A nanobody against a Bacillaceae phage portal protein

At this site, a phenylalanine sits on a beta strand of the target, close to a long loop that mixes polar and greasy side chains. The target is a phage portal protein from Bacillaceae, possibly just one domain of it, and our binder is a nanobody. Every structure and outcome we discuss comes from computation, not from measurement.

Here is the target: MGLAEELRLLAAQTQEAMQPVQLIEGSVRSISPLVIRLASNSKLDIPGDLFTIPKRLRQSGDDPLQVGDNVMAASFTGGQSFYIMDKI

Here is the starting nanobody: QVQLVESGGGPVEAGGSLRLSCAASGRNVDNYHKAWFRQAPGKEREFLSVLYGGTGSPSIADSVKGRFTMSRDPAKITVYLQMNGLKPEDTAVYYCAAGLNVNILRLPPPDQYQDWGQGTQVTVSS

Modelled complex:
Amino acid sequence: MGLAEELRLLAAQTQEAMQPVQLIEGSVRSISPLVIRLASNSKLDIPGDLFTIPKRLRQSGDDPLQVGDNVMAASFTGGQSFYIMDKI
Amino acid sequence: QVQLVESGGGPVEAGGSLRLSCAASGRNVDNYHKAWFRQAPGKEREFLSVLYGGTGSPSIADSVKGRFTMSRDPAKITVYLQMNGLKPEDTAVYYCAAGLNVNILRLPPPDQYQDWGQGTQVTVSS
Repeated sequence: MGLAEELRLLAAQTQEAMQPVQLIEGSVRSISPLVIRLASNSKLDIPGDLFTIPKRLRQSGDDPLQVGDNVMAASFTGGQSFYIMDKI
Repeated sequence: QVQLVESGGGPVEAGGSLRLSCAASGRNVDNYHKAWFRQAPGKEREFLSVLYGGTGSPSIADSVKGRFTMSRDPAKITVYLQMNGLKPEDTAVYYCAAGLNVNILRLPPPDQYQDWGQGTQVTVSS
């Protein structure tokens, strides 16, 4: 393997390791417990304890999440954790 | 790296129930995401469920939702797959898998899981 190919391999591995933040839509499936379904091609309900919820959207907040609400979420850490940005 | 040993498979009649166990051991094992897959003859491994590391909350694939549930013991070293209402179509080898950096935004493909058990056979007769 020549130097150019070794550099290409390292660059590809570095980009994959960066795991960029992505924005994804989701819907609230239940509140107690909180369950979100993300708008991917999967039909997988995600438990709410993987999401950070801003205070205003919590059940004690000014505009609490309700079943059927649509949200925009940011994903972190290569899709391992999430932040709910707002209703949409 | 973790070691995984499945148990609890066997023959069962249609409509019956089984509880599969996966004993997990290794450094930092509680932080690994632990998943159940199955593989029927001639088919690819199918994702069934994952129990997220740290929190212990599960996700279940829609295809088995309502019939299968996933849980763990209080010591967090054994995970379970409770299978109810079994059908002949559920006949497969069931695998436990563990991964540390699983991407939740897509169906977790098998290559996201670093450690696998040897599998346990479930055979559902009609």

We number straight along each chain, without an antibody numbering scheme. That phenylalanine is the target's F82, and the binder's CDR3 meets it with I104 and L105. CDR2 lies against the target's P47, D49 and L50, while framework residues D62 and K65 form salt bridges with the target's R37 and D45, respectively. Each mutant is compared with its parent, the best design up to that point.

If Y52F/V102I is engineered into this binder, the target is predicted to find it a tighter partner. In CDR2, F52 keeps the tyrosine's packing on the target's P47 and L50, nonpolar neighbors that plausibly have little use for a hydroxyl. In CDR3, I102 only grazes the target's G79 and Q80, as valine did. We cannot divide the credit, and both substitutions enter the parent.

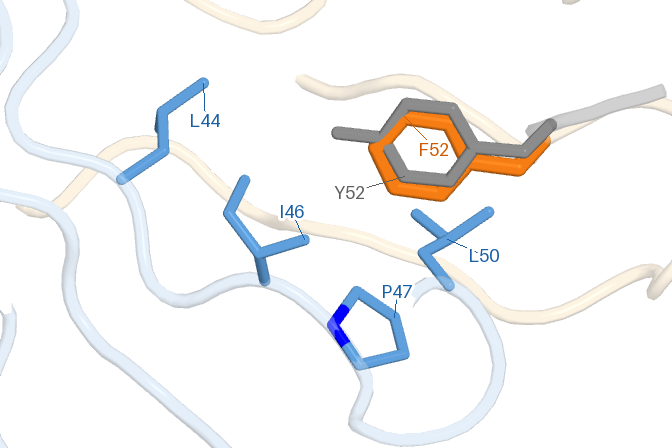
Y52F beside the target's L44, I46, P47 and L50, with the old side chain in gray, the new one in orange and target residues in blue. In every panel, a dashed line is a polar contact in that particular model; the discussion ignores those that don't recur across predictions.

If we introduce F52L/N103T, what we expect to see is much looser binding. The parent rests F52 on the target's P47 and L50, and CDR3's N103 on the target's G78, but the mutant has no reliable placement. Leucine may cover that patch less well than a flat ring, although the threonine could also be responsible.

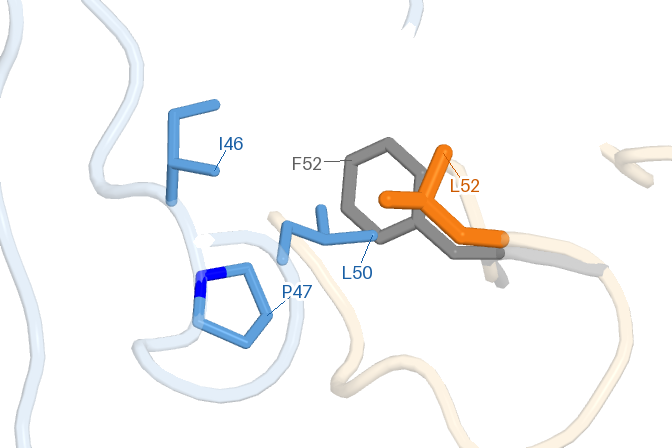
F52L, overlaid on the parent's pose, near the target's I46, P47 and L50.

In silico, L105N/L107I, both in CDR3, should lower affinity for the target. L105 lies against the target's I24, L38, S40 and F82. Asparagine hydrogen-bonds to the target's S40 and S75 and still touches F82, but gives up I24 and L38, so the polar bonds may not repay the lost hydrophobic packing. I107 keeps the target's L44 but loses a backbone hydrogen bond to S42.

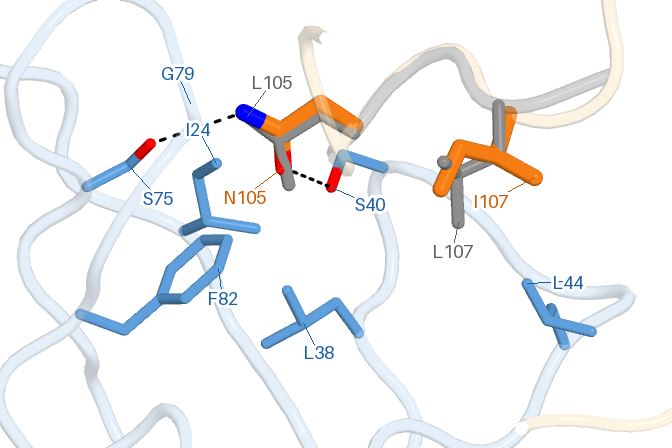
L105N/L107I among the target's I24, L38, S40, L44, S75 and F82.

P58K/L105G seems to diminish predicted affinity sharply. CDR2 position 58 hardly reaches the target's P47 with either residue. Glycine at 105, with no side chain, abandons the target's L38 and F82. The whole binder shifts, and its F52 and T55 leave the target's P47 and D49. The missing leucine is the likelier cause.

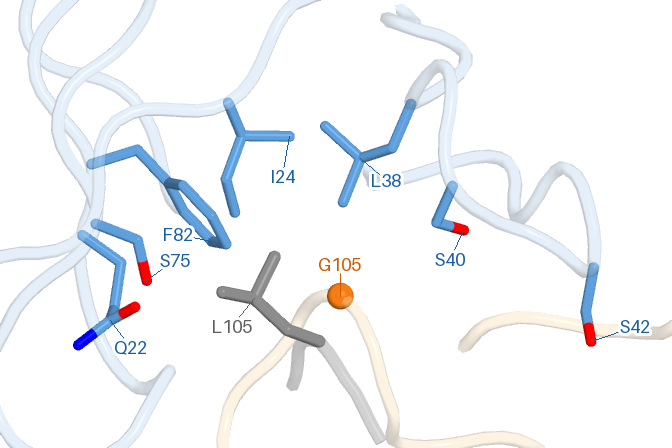
L105G with the target's I24, L38, S40 and F82.

With L105D/L107H/P108E engineered into CDR3, the target should find a far looser partner in the model. No convincing complex emerges. In the parent, these residues pack on the target's hydrophobic cluster around F82, on L44 and on S42, respectively. Burying aspartate in that cluster is probably costly, but its share cannot be separated from the others.

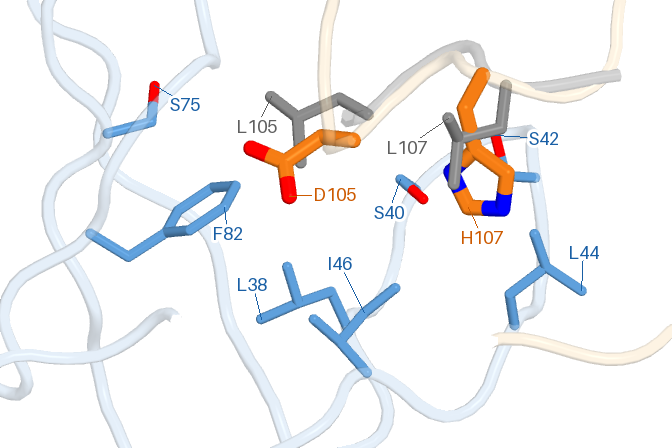
L105D/L107H, superimposed on the parent's pose, near the target's L38, S42, L44 and F82.

Introduce N31S/P58T/N101K, and what we see is tighter predicted binding. Position 31 in CDR1 has no stable contact before or after, T58 skims the target's P47 as proline did, and CDR3's K101 packs on the target's Q80 as asparagine did. The contacts do not explain the gain. All three substitutions carry forward into the new parent.

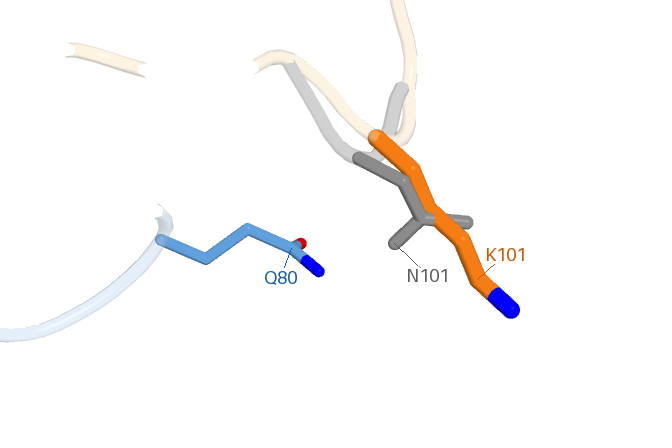
N101K next to the target's Q80.

In silico, S57R/I102H/I104Q should greatly lower affinity. The mutant settles into no dependable pose. In the parent, CDR2's S57 packs on the target's P47 and hydrogen-bonds to D49, I102 brushes the target's G78 to Q80, and I104 packs on the target's I46, Q80 and F82. Arginine may crowd the serine's spot, and glutamine may be too polar for the isoleucine's.

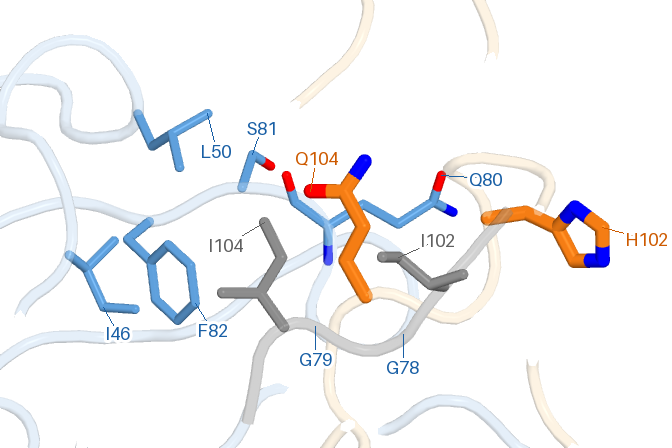
I104Q/I102H, placed on the parent's pose, with the target's I46, G79, Q80 and F82.

F52V/S59I/N103D seems to diminish modelled affinity severely. The smaller V52 holds the target's L50 but lets go of P47. In CDR2, I59 packs on the target's L44, I46 and P47, yet lacks the hydroxyl to keep serine's hydrogen bond to the D45 backbone. D103 settles against the target's G78. Extra greasy contact apparently cannot offset what these changes cost.

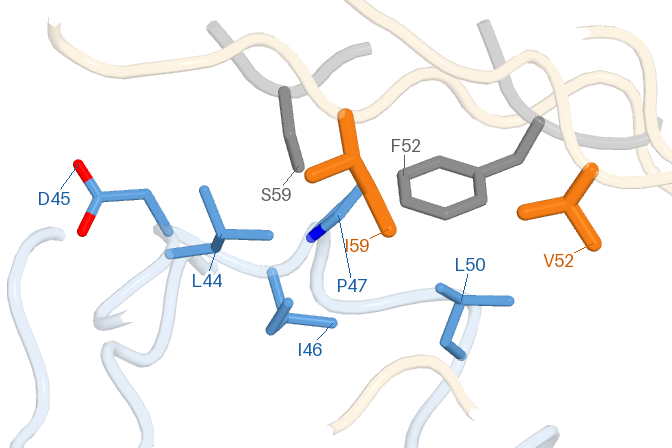
S59I/F52V along the target's L44, D45, I46, P47 and L50.

If I104L/R106H is built into CDR3, the target is expected to find an essentially unchanged partner. Leucine preserves isoleucine's packing on the target's I46, Q80 and F82 and its backbone bond to G79. Both new residues make backbone hydrogen bonds to the target's N41, but the binder's L105 slips off the target's S40 and F82. Gains and losses may cancel, and we keep the parent.

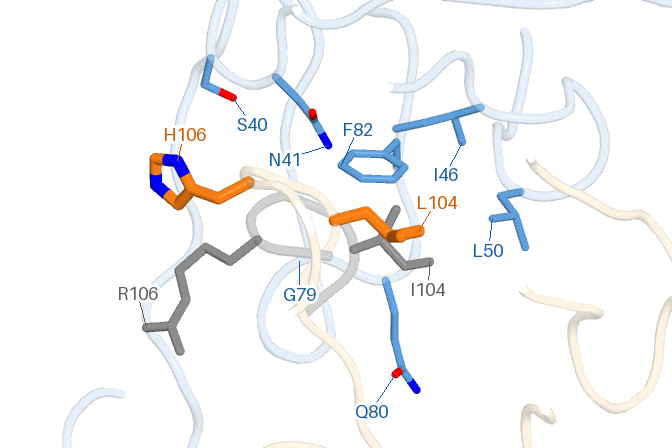
I104L/R106H near the target's N41, I46, G79, Q80 and F82.

If we introduce G53A/I104L, what we expect is steady binding. CDR2 position 53 makes no lasting contact as glycine or alanine. L104 again holds the target's I46 and F82 and adds the N41 bond, though it leaves Q80. Either branched hydrocarbon appears to suit this spot, and the parent stays.

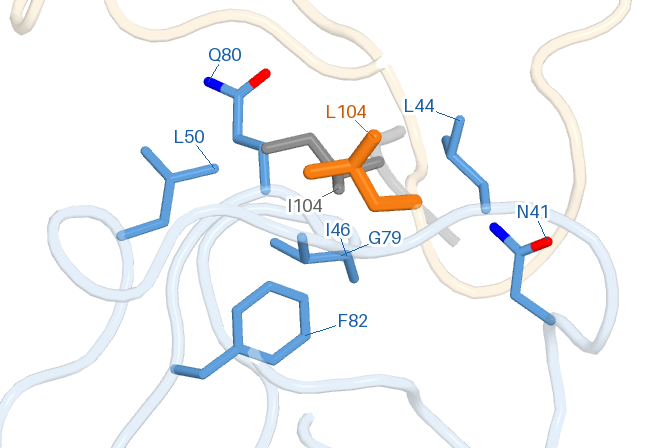
I104L with the target's N41, I46, G79 and F82.

In silico, I104L/Y113F should raise affinity for the target. L104 makes the same contacts as in the previous mutant, and the binder's D62 again gains a backbone bond to the target's K43. CDR3 position 113 has no consistent target contact with either ring. Since I104L brought no gain in its other pairings, Y113F may help indirectly, perhaps by shaping the loop, but it is not tested alone. This pair joins the parent.

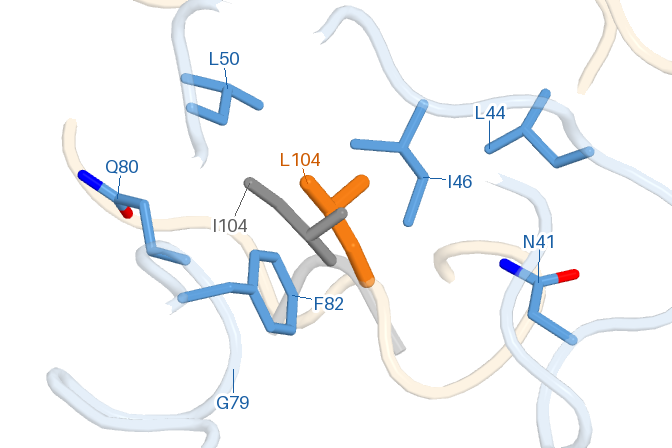
I104L facing the target's N41, I46, G79 and F82.

K34I/G53A seems to leave predicted affinity intact. Neither position, in CDR1 and CDR2 respectively, engages the target steadily before or after, which probably explains the indifference. Neither substitution is kept.

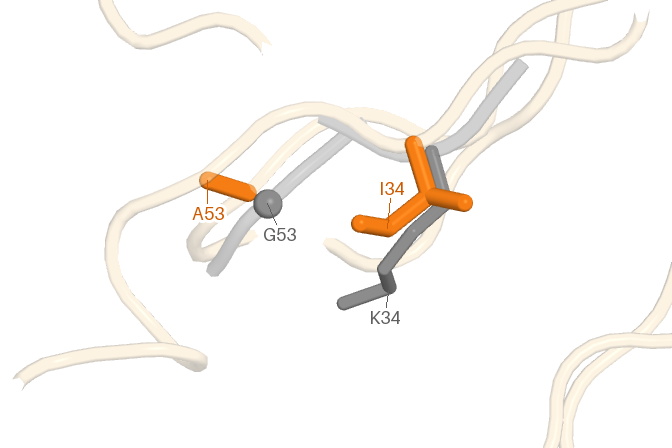
K34I/G53A, with no target residue near enough to draw.

If I102E/L105I is engineered in, the target is predicted to find a much looser partner. We get no trustworthy pose. In this parent, I102 packs on the target's Q80 and bonds to it through the backbone, while L105 packs on the target's S75 and G79 and makes a backbone bond to S40. The new charge may be unwelcome, or isoleucine's earlier branch point may fit poorly where leucine sits.

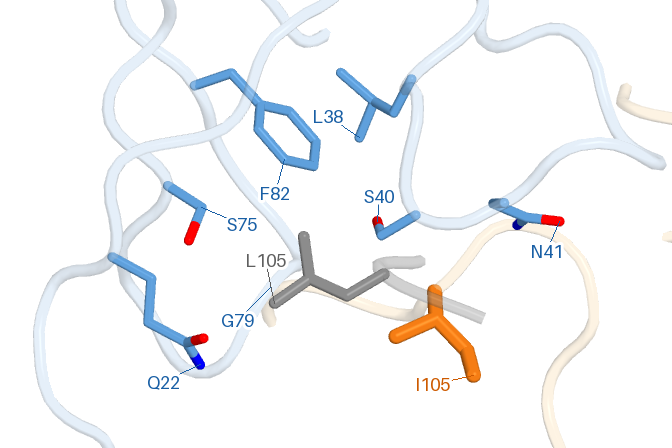
L105I, overlaid on the parent's pose, near the target's S40, S75, G79 and F82.

With N28G/R106H/P109R, what we see in the model is steady binding. Positions 28 in CDR1 and 109 in CDR3 have no persistent contact either way. H106 keeps arginine's hydrogen bond to the target's N41, a backbone interaction that presumably asks little of the side chain. The parent remains.

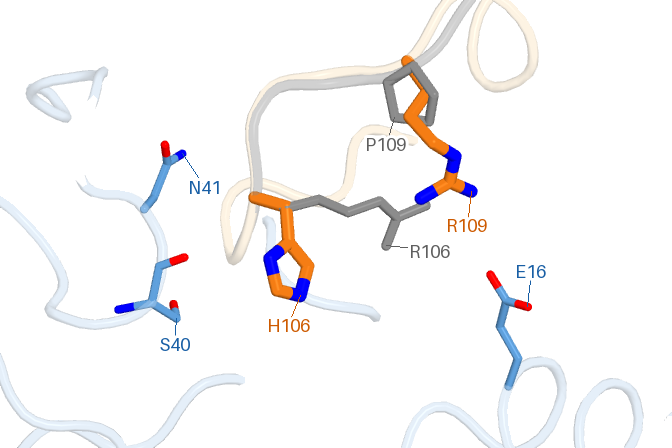
R106H/P109R near the target's E16, S40 and N41.

In silico, H33T/L104S/R106Y should lower affinity. CDR1 position 33 loses a faint touch on the target's Q80, and Y106 keeps the N41 bond while adding packing on the target's S40. S104 retains its backbone bonds and contact with the target's F82, but no longer reaches I46, and the binder's I102 comes off Q80. Shrinking the hydrophobic residue at 104 is a plausible cause.

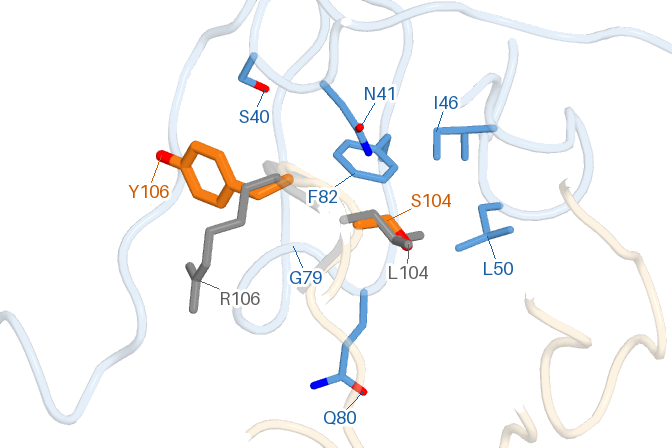
L104S/R106Y beside the target's S40, N41, I46 and F82.

G53A/G99A seems to leave computed affinity intact. Each substitution adds a methyl group, in CDR2 and CDR3 respectively, where there is no regular target contact before or after. The loops apparently accept them without benefit, and we leave them out.

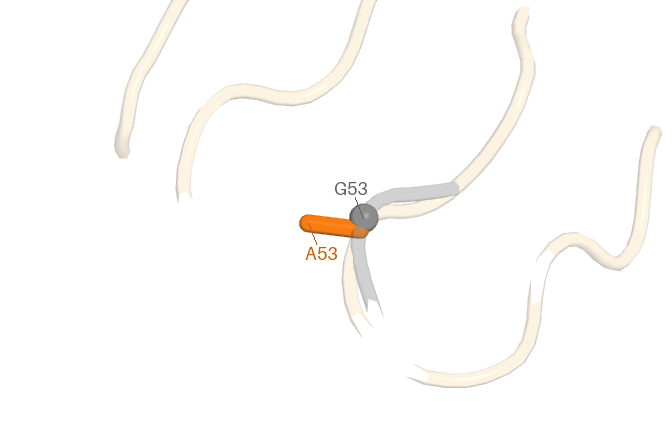
G53A, with no target residue within drawing distance.

If L100T/R106H is engineered into this binder, the target should find it an unchanged partner, by our prediction. CDR3 position 100 only brushes the target's Q80, whether greasy or polar, and H106 again keeps the backbone bond to the target's N41. The parent stands.

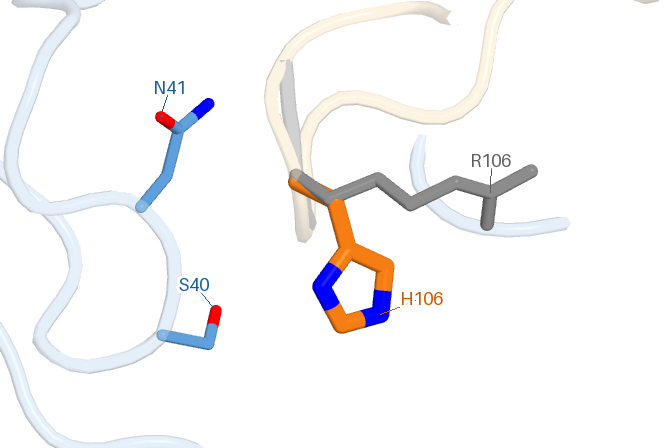
R106H beside the target's S40 and N41.

The best design overall therefore carries N31S/Y52F/P58T/N101K/V102I/I104L/Y113F. It is predicted to bind far better than the starting nanobody, with a confidently modelled interface.

Here is its sequence: QVQLVESGGGPVEAGGSLRLSCAASGRNVDSYHKAWFRQAPGKEREFLSVLFGGTGSTSIADSVKGRFTMSRDPAKITVYLQMNGLKPEDTAVYYCAAGLKINLLRLPPPDQFQDWGQGTQVTVSS

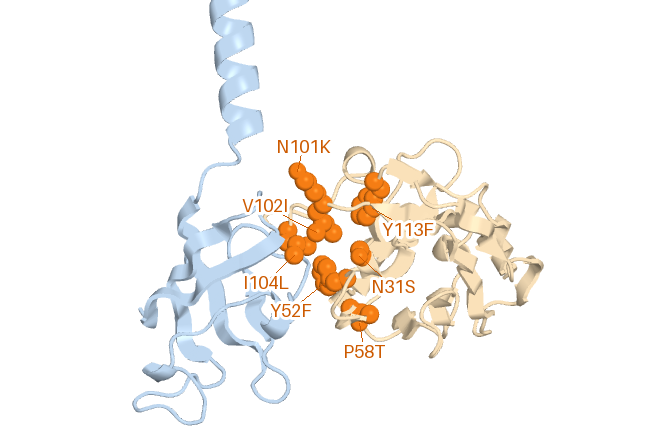
The whole final complex, with the target in pale blue, the binder in pale orange and side chains that differ from the start as orange spheres.

So what does this target want? Because the substitutions come in groups, our reading of single positions is inference. The predictions favor a hydrophobic CDR3 tip: leucine or isoleucine at binder position 104, against the target's I46 and F82, and leucine at 105, near the target's S40, S75 and G79. Around that tip, they favor retaining backbone hydrogen bonds to the target's S40, N41, G79 and Q80, with binder I102 on the target's Q80 and binder L107 on its K43 and L44.

In CDR2, they favor an aromatic ring at 52 over the target's P47 and L50, and small hydroxyl side chains at 57 and 59 for the target's D49 and the D45 backbone. The framework's F47 on the target's L44, and the salt bridges from binder D62 and K65, are present in both the starting and final designs, though never varied. Binder positions 53, 100 and 106 look tolerant of the changes tried.

The predictions disfavor mutants that put polar, charged or tiny residues at 104 or 105, swap the ring at 52 for an aliphatic side chain, or replace the serines at 57 and 59 with something bulky. Even isoleucine at 105, tried alongside glutamate at 102, deserves caution.